Tuning a nanobody against a DUF1851 domain-containing protein

A phenylalanine on a helix near the end of the target chain dominated this binding site, with nanobody side chains gathered around its ring. The target was a DUF1851 domain-containing protein from Gammaproteobacteria, or possibly one domain of it. All structures and binding effects described here were predicted by computation, and none was measured.

Target sequence: MKKLLITLICMVSISNSANAYEIFKPIDTKETISCWASSFPNYTEIIGYSSLGHIFMKSPSDNAYAVLHPFKKGAKSYGVFENTAQFEKQILQEESFQTFVLNLDHVEQIGKHLGPLKEEEIYIPHPYPFLGGDESIDSYSKGNVWVMLEIVGQFYDVCS

Starting nanobody: QVQLVESGGGLVQPGGSLRLSCAASGSIFSSSIMGWYRQAPGKQRELVAHISRSGFAIYADSVKGRFTISRDNAKNTVYLQMNSLKPEDTAVYYCNEVVIEGSVSEDLFSDVRNSWGQGTQVTVSS

Predicted complex (target, then binder):
């Protein structure tokens, strides 16, 4: 009885998660995206990323969460949550975040054009939006998320 | 008020070389990202190369290894050295300037301003 309900819920959740974002055990911000670490000194952990390259950051000292927007040269803070699962449920799965940050309809169309992402891959617009790109479906390629963060950091001159 | 003026285009045989220049007039060149785009007849404008204010560069795959972007902040000028030119490099080449305000910050996103030159024709034909 309850196992069938759990299985159905998991199948729906897995389908949505697999195409929109990845969540994983915390990794170190300074070791992973060193160009950005000094700009966000309290967010010492990365707990995931979106299919479009938003980086989900955590401050372990107070359990505060923020989302880095590489193409907007900044991050948005979301405040304190009990754990990453609560942040995911209340922010990452919230309708407006899925529409305006994860951009689920857009990502679906890009995925039809380019196919699915592999581990550590994201969809990357060319040129970057801050360089004048229009983010049209045919402007995207697949690439490594951490390499993209390094390149963008170099353009902002935050790597030194 | 930034004006971008390209020069150095022309007609060249396949395998030849050209050097494009883009002179910027304005006081913010050293704070800007510079770039080159191109547009062939009947096609959309596409990226060729970008260079950060500190000299970090990226290239389109189609030109990597053949083209080199560089800048001279003292002269407010960006260059594109084009070697091993092919007929498919035929296009109008446009200079681009991008200015991104402010530092990387929490809860404040930066504004971006783009400027474009008039373009210079490059024709690669035998």
């Amino acid at each position: 009885m309850k196992k069938l309900l759990i299985t159905l819920i998991c199948m729906v959740s897995i389908s949505n998660s697999a195409n929109a974002y990845e969540i994983f055990k915390p990794i170190d911000t300074k070791e992973t995206i060193s160009c950005w670490a000094s700009s966000f000194p309290n967010y010492t952990e990365i707990i995931g990323y979106s299919s479009l390259g938003h980086i989900f950051m955590k401050s372990p000292s107070d359990n505060a969460y923020a989302v880095l927007h590489p193409f907007k040269k900044g991050a948005k803070s979301y405040g304190v949550f009990e754990n990453t699962a609560q942040f995911e449920k209340q922010i990452l799965q919230e309708e407006s975040f899925q529409t305006f940050v994860l951009n689920l309809d857009h990502v679906e169309q890009i995925g039809k054009h380019l196919g699915p992402l592999k581990e550590e891959e994201i969809y990357i617009p060319h040129p970057y939006p801050f360089l004048g790109g229009d983010e049209s479906i045919d402007s995207y390629s697949k690439g490594n998320v951490w390499v993209m963060l390094e390149i963008v950091g170099q353009f902002y001159d935050v790597c030194s | 008020q930034v004006q971008l003026v390209e020069s150095g285009g022309g007609l060249v045989q396949p395998g030849g070389s050209l050097r494009l220049s883009c002179a910027a007039s304005g006081s913010i060149f050293s704070s800007s990202i510079m770039g080159w785009y191109r547009q062939a007849p009947g096609k959309q404008r596409e990226l060729v190369a970008h260079i950060s204010r500190s000299g970090f560069a990226i290239y389109a795959d189609s030109v990597k290894g053949r083209f080199t972007i560089s800048r001279d902040n003292a002269k407010n000028t960006v260059y594109l050295q084009m070697n091993s030119l092919k007929p498919e490099d035929t296009a109008v080449y446009y200079c681009n300037e991008v200015v991104i305000e402010g530092s990387v910050s929490e809860d404040l996103f930066s504004d971006v301003r783009n400027s474009w030159g008039q373009g210079t024709q490059v024709t690669v034909s035998s």

Residues are numbered sequentially along each chain, not by an antibody scheme. The phenylalanine, target F155, formed a hydrophobic surface with F130, L131 and I151, while the binder's long CDR3 loop ran along target residues K72 to S77. Each variant was made from the best design so far, the incumbent, and every mutation was in the binder.

The first variant changed S to A at position 110 in CDR3, where serine made a backbone hydrogen bond with target K72 and rested against K73. Predicted binding was improved, and this became the incumbent. Alanine kept both contacts, so its methyl group may have suited the lysine's hydrocarbon stem better than a polar side chain.

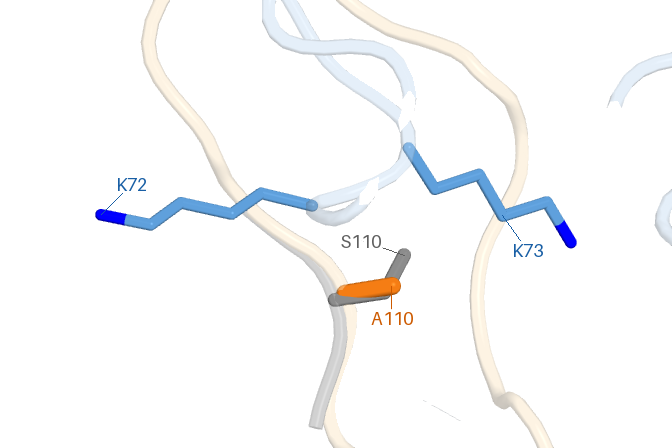
S to A at position 110 beside target K72 and K73, with the old side chain gray, the new one orange and target residues blue. These views use one predicted model apiece and draw its polar contacts as dashes; the text goes by what most predictions agree on, which may be fewer bonds.

Next came I to H at position 33 in CDR1 with F to Y at position 56 in CDR2. The isoleucine had touched target F130, L131 and F155, and the phenylalanine I151, Q154 and F155. Predicted affinity fell sharply. H33 retained only target F155, Y56 lost I151, and binder R53 stopped packing against target D157. Polar groups probably suited this greasy surface poorly, though neither mutation could be blamed alone.

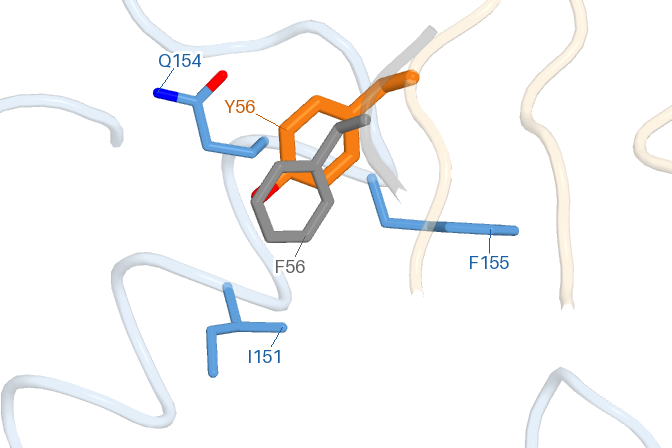
F to Y at position 56, with target I151, Q154 and F155.

A to G at position 110 removed the methyl group lying against target K73. The modelled interaction got weaker. Glycine kept the backbone bond to target K72 but lost the K73 packing, and new contacts from binder I100 and V104 did not compensate. Alanine apparently offered nonpolar packing without glycine's flexibility.

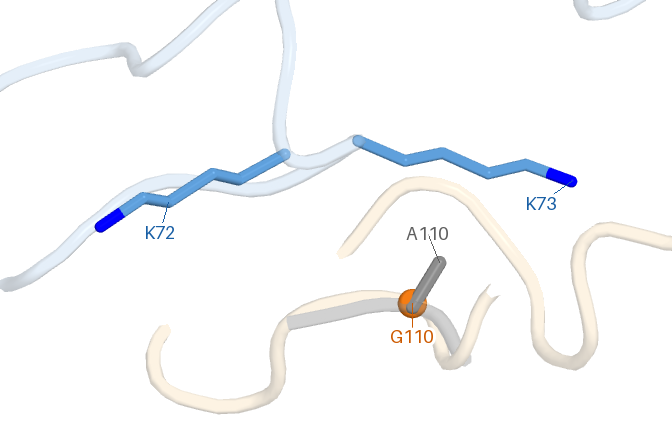
A to G at position 110, with target K72 and K73.

F to H at position 56 replaced the ring that met target I151, Q154 and F155. By the model, this variant was much less likely to bind. Histidine only grazed Q154, and binder I33, S52 and R53 also lost contacts. A large nonpolar ring seemed to seat this whole region against the helix.

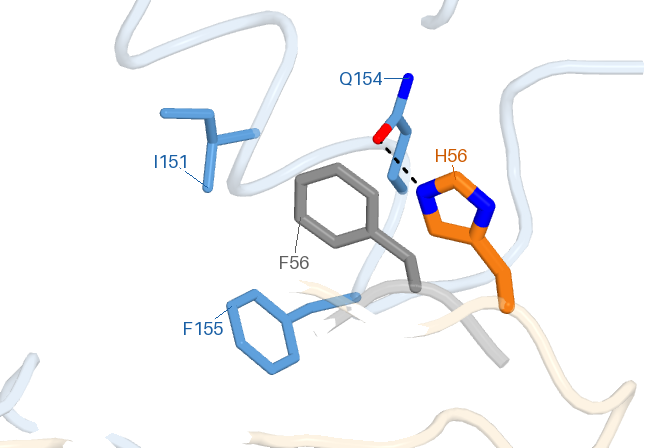
F to H at position 56, with target I151, Q154 and F155.

Another variant paired S to T at position 52 in CDR2 with L to S at position 108 in CDR3. The serine had lain against target F155, while the leucine skimmed K73, G74 and A75. Predicted binding was reduced. Both positions kept their partners, but binder I33, R53 and F56 lost packing with target F130, D157 and I151, respectively. Threonine's branch may have crowded its neighbors, although its effect was not isolated.

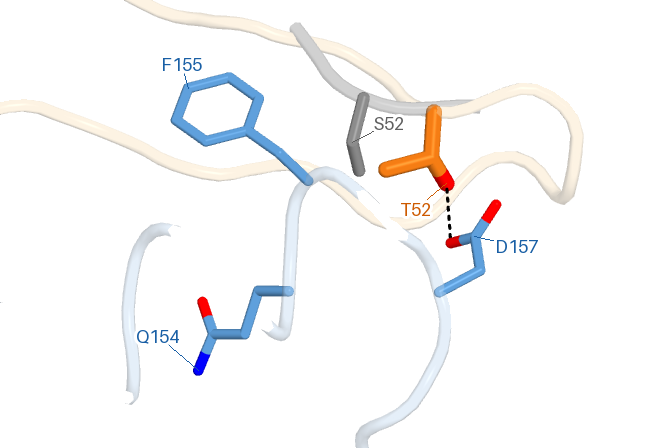
S to T at position 52, with target Q154, F155 and D157.

I to V at position 58 in CDR2 came with F to W at position 109 in CDR3. The isoleucine had touched target F155, and the phenylalanine H69, K72, G74 and A75. The pair was predicted to be tolerated, and the incumbent stayed. Those contacts survived and tryptophan also reached target K76, suggesting some latitude in size, unless opposing effects cancelled.

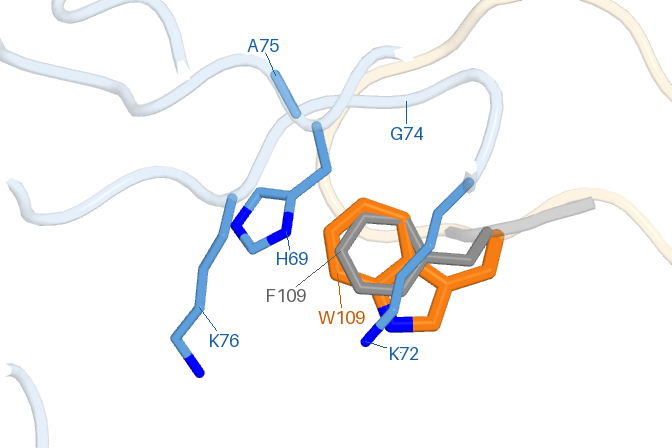
F to W at position 109, with target H69, K72, G74, A75 and K76.

I to F at position 33 was combined with V to A at position 104 in CDR3. The isoleucine had spanned target F130, L131 and F155, and the valine sat among W36, S39, F40, K73 and V158. The modelled interaction got far weaker. F33 traded target F130 and L131 for Y156, while A104 lost S39 and V158. Both remained hydrophobic, so shape probably mattered at one or both sites.

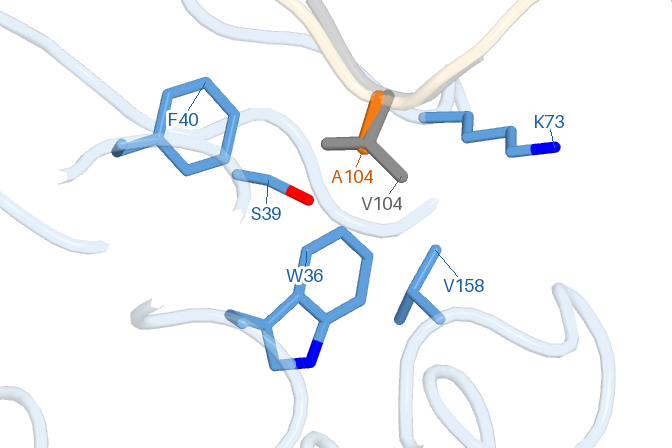
V to A at position 104, with target W36, S39, F40, K73 and V158.

S to R at position 105 and D to E at position 107 altered CDR3 residues that hydrogen bonded to the backbone of target A75, with the aspartate also bonding to S77. Predicted affinity fell. The same contacts persisted, leaving the decline unexplained.

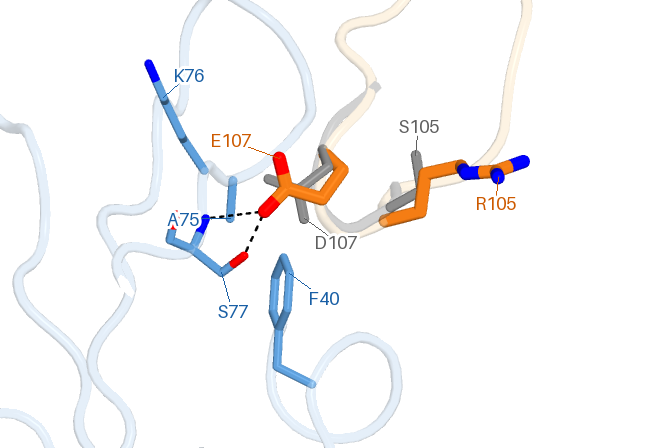
S to R at position 105 and D to E at position 107, with target F40, A75, K76 and S77.

G to Q at position 102 accompanied F to M at position 109. The glycine's backbone had bonded to target K73, and the ring had covered H69, K72, G74 and A75. The combination was predicted to be severely damaging. The binder could not be placed reliably, so no new contacts could be read. CDR3 may have needed glycine's backbone freedom, the aromatic ring, or both.

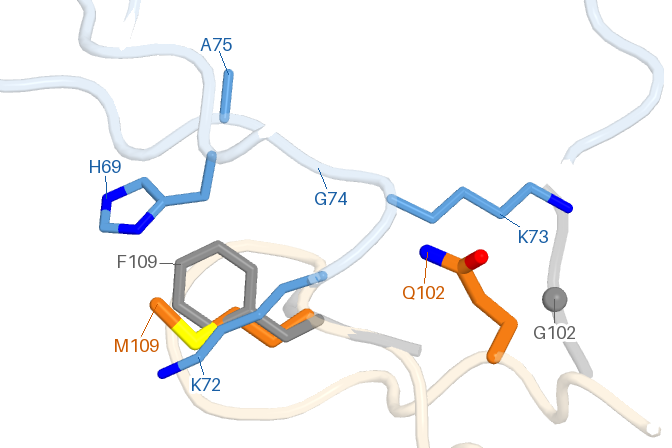
G to Q at position 102 and F to M at position 109, with target H69 and K72 to A75.

L to G at position 108 and N to I at position 114 changed CDR3 residues that only brushed the target, at K73 to A75 and F130 to G132, respectively. Predicted affinity rose, and both joined A110 in the incumbent. G108 took over the backbone bond to target A75 from binder D107, while I114 remained peripheral. Binder E106 gained packing on target F40 but lost its Y43 hydrogen bond and S77 packing. Glycine may have let the loop settle against the strand, though position 114 could also have contributed.

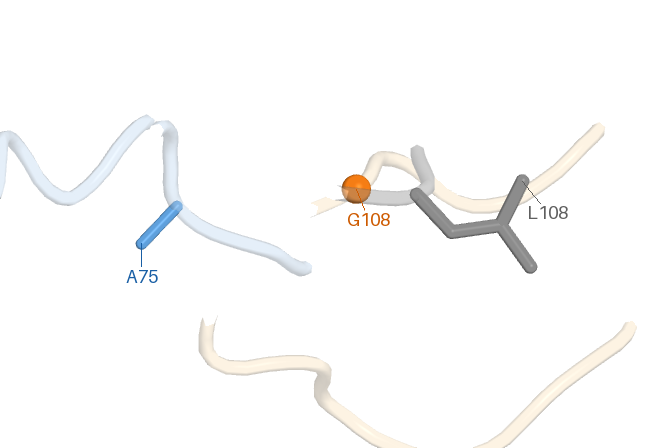
L to G at position 108, with target A75.

R to P at position 53 in CDR2 replaced an arginine that formed a salt bridge with target D157. Predicted binding was essentially unchanged, and the incumbent stood. Proline lost the bridge and scarcely reached target F155. The charge pair may have added little, as is common when water competes for the charges.

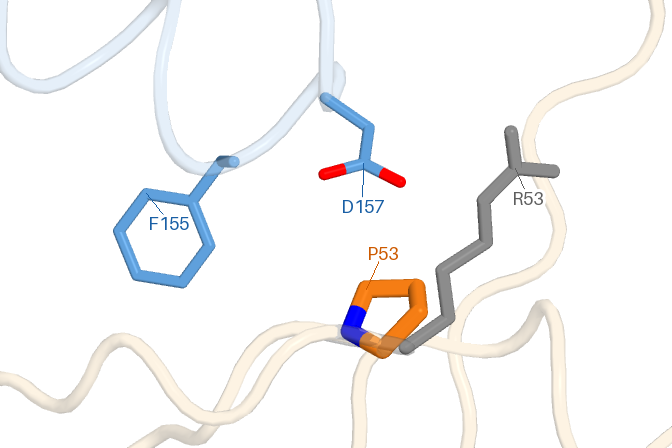
R to P at position 53, with target F155 and D157.

S to N at position 52 revisited the serine against target F155. By the model, the variant was about as likely to bind, and it was not kept. Asparagine held that contact and added a hydrogen bond to the backbone of target Q154, perhaps just repaying the cost of shedding water.

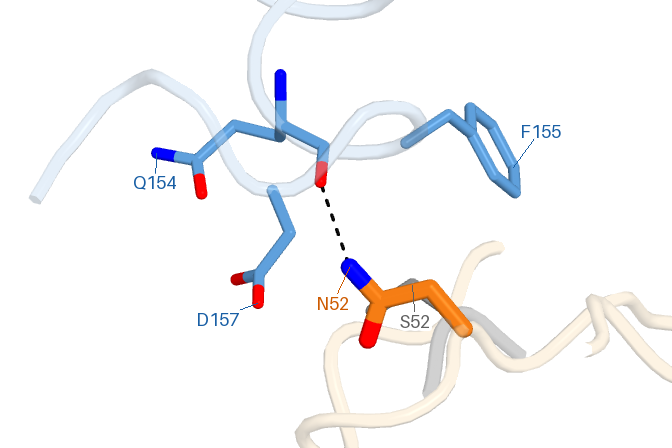
S to N at position 52, with target Q154, F155 and D157.

V to P at position 112 changed a CDR3 residue resting on target F130. The mutation was predicted to be advantageous and entered the incumbent. Proline kept that contact, and binder I100 gained a backbone hydrogen bond to target K73. The proline ring may have stiffened the loop in its bound shape.

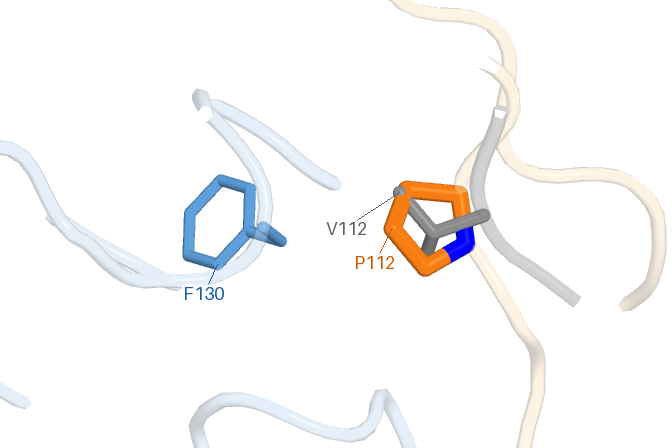
V to P at position 112, with target F130.

D to Y at position 107 replaced the aspartate that touched target S77 and bonded to its backbone. Predicted affinity held roughly steady, and the incumbent remained. Tyrosine made only glancing contact with target A75, binder E106 lost target P41 and N42, and binder V104 gained target V158. The aspartate's contacts therefore appeared dispensable.

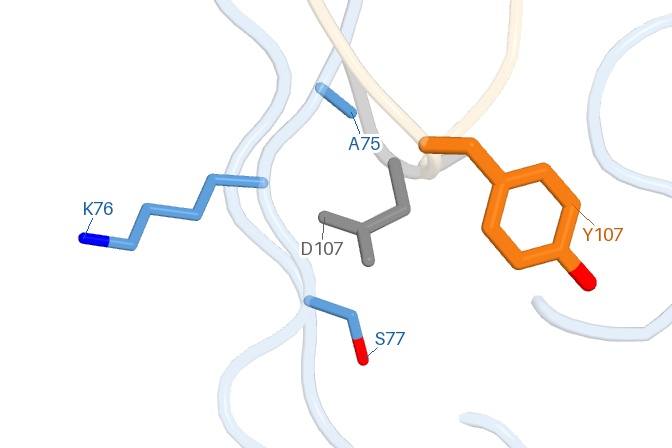
D to Y at position 107, with target A75, K76 and S77.

S to Y at position 105 enlarged a residue whose backbone paired with target A75. Predicted binding was reduced. Tyrosine added a backbone bond to target K73, while binder E106 lost target P41 and N42. That same loss had been tolerated in the preceding variant, so it was an incomplete explanation. Together with the earlier arginine variant, the result hinted that bulk fitted poorly here.

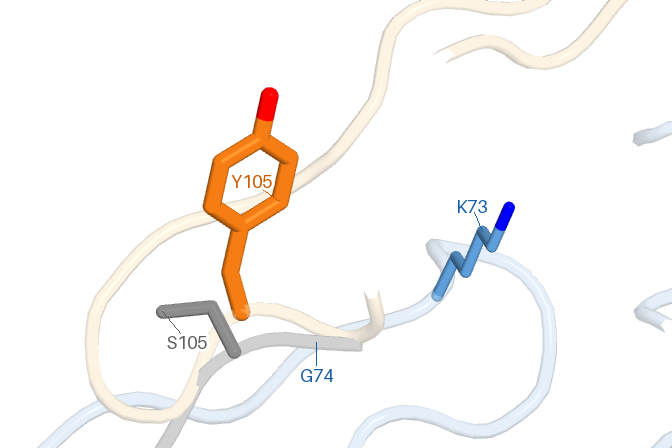
S to Y at position 105, with target K73 and G74.

The best design overall carried L to G at position 108, S to A at position 110, V to P at position 112 and N to I at position 114. Its predicted binding was greatly improved over the start, and its interface was modelled with confidence.

Final nanobody: QVQLVESGGGLVQPGGSLRLSCAASGSIFSSSIMGWYRQAPGKQRELVAHISRSGFAIYADSVKGRFTISRDNAKNTVYLQMNSLKPEDTAVYYCNEVVIEGSVSEDGFADPRISWGQGTQVTVSS

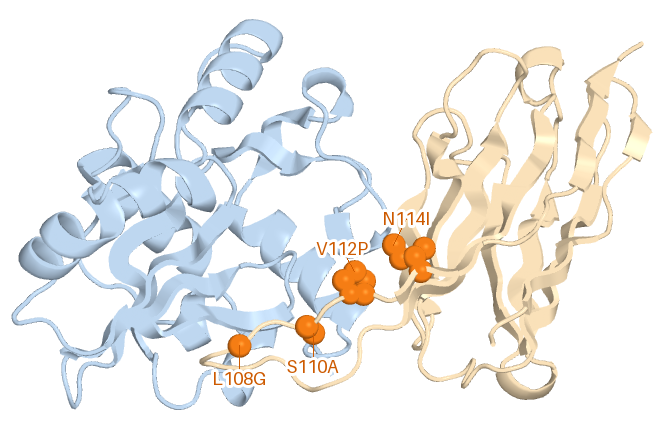
The whole final complex, with the target pale blue, the binder pale orange and side chains that differ from the start as orange spheres.

The predictions favored a binder that covered target F130, L131, I151 and F155 with well-fitted nonpolar side chains, notably phenylalanine at position 56 and probably isoleucine at 33, supported by binder Y37, H50, I58, V98 and I100. They also favored a CDR3 whose backbone bonded along target K72 to A75, with small residues at 105 and 110 (serine and alanine) and proline at 112. Glycine at 102 and 108, valine at 104, an aromatic ring at 109 and isoleucine at 114 had support only from paired mutations. The charges at binder positions 53 and 107 appeared optional. The changes to avoid, by the model, were polar rings on the hydrophobic surface, bulk at 105 and loss of the methyl group at 110.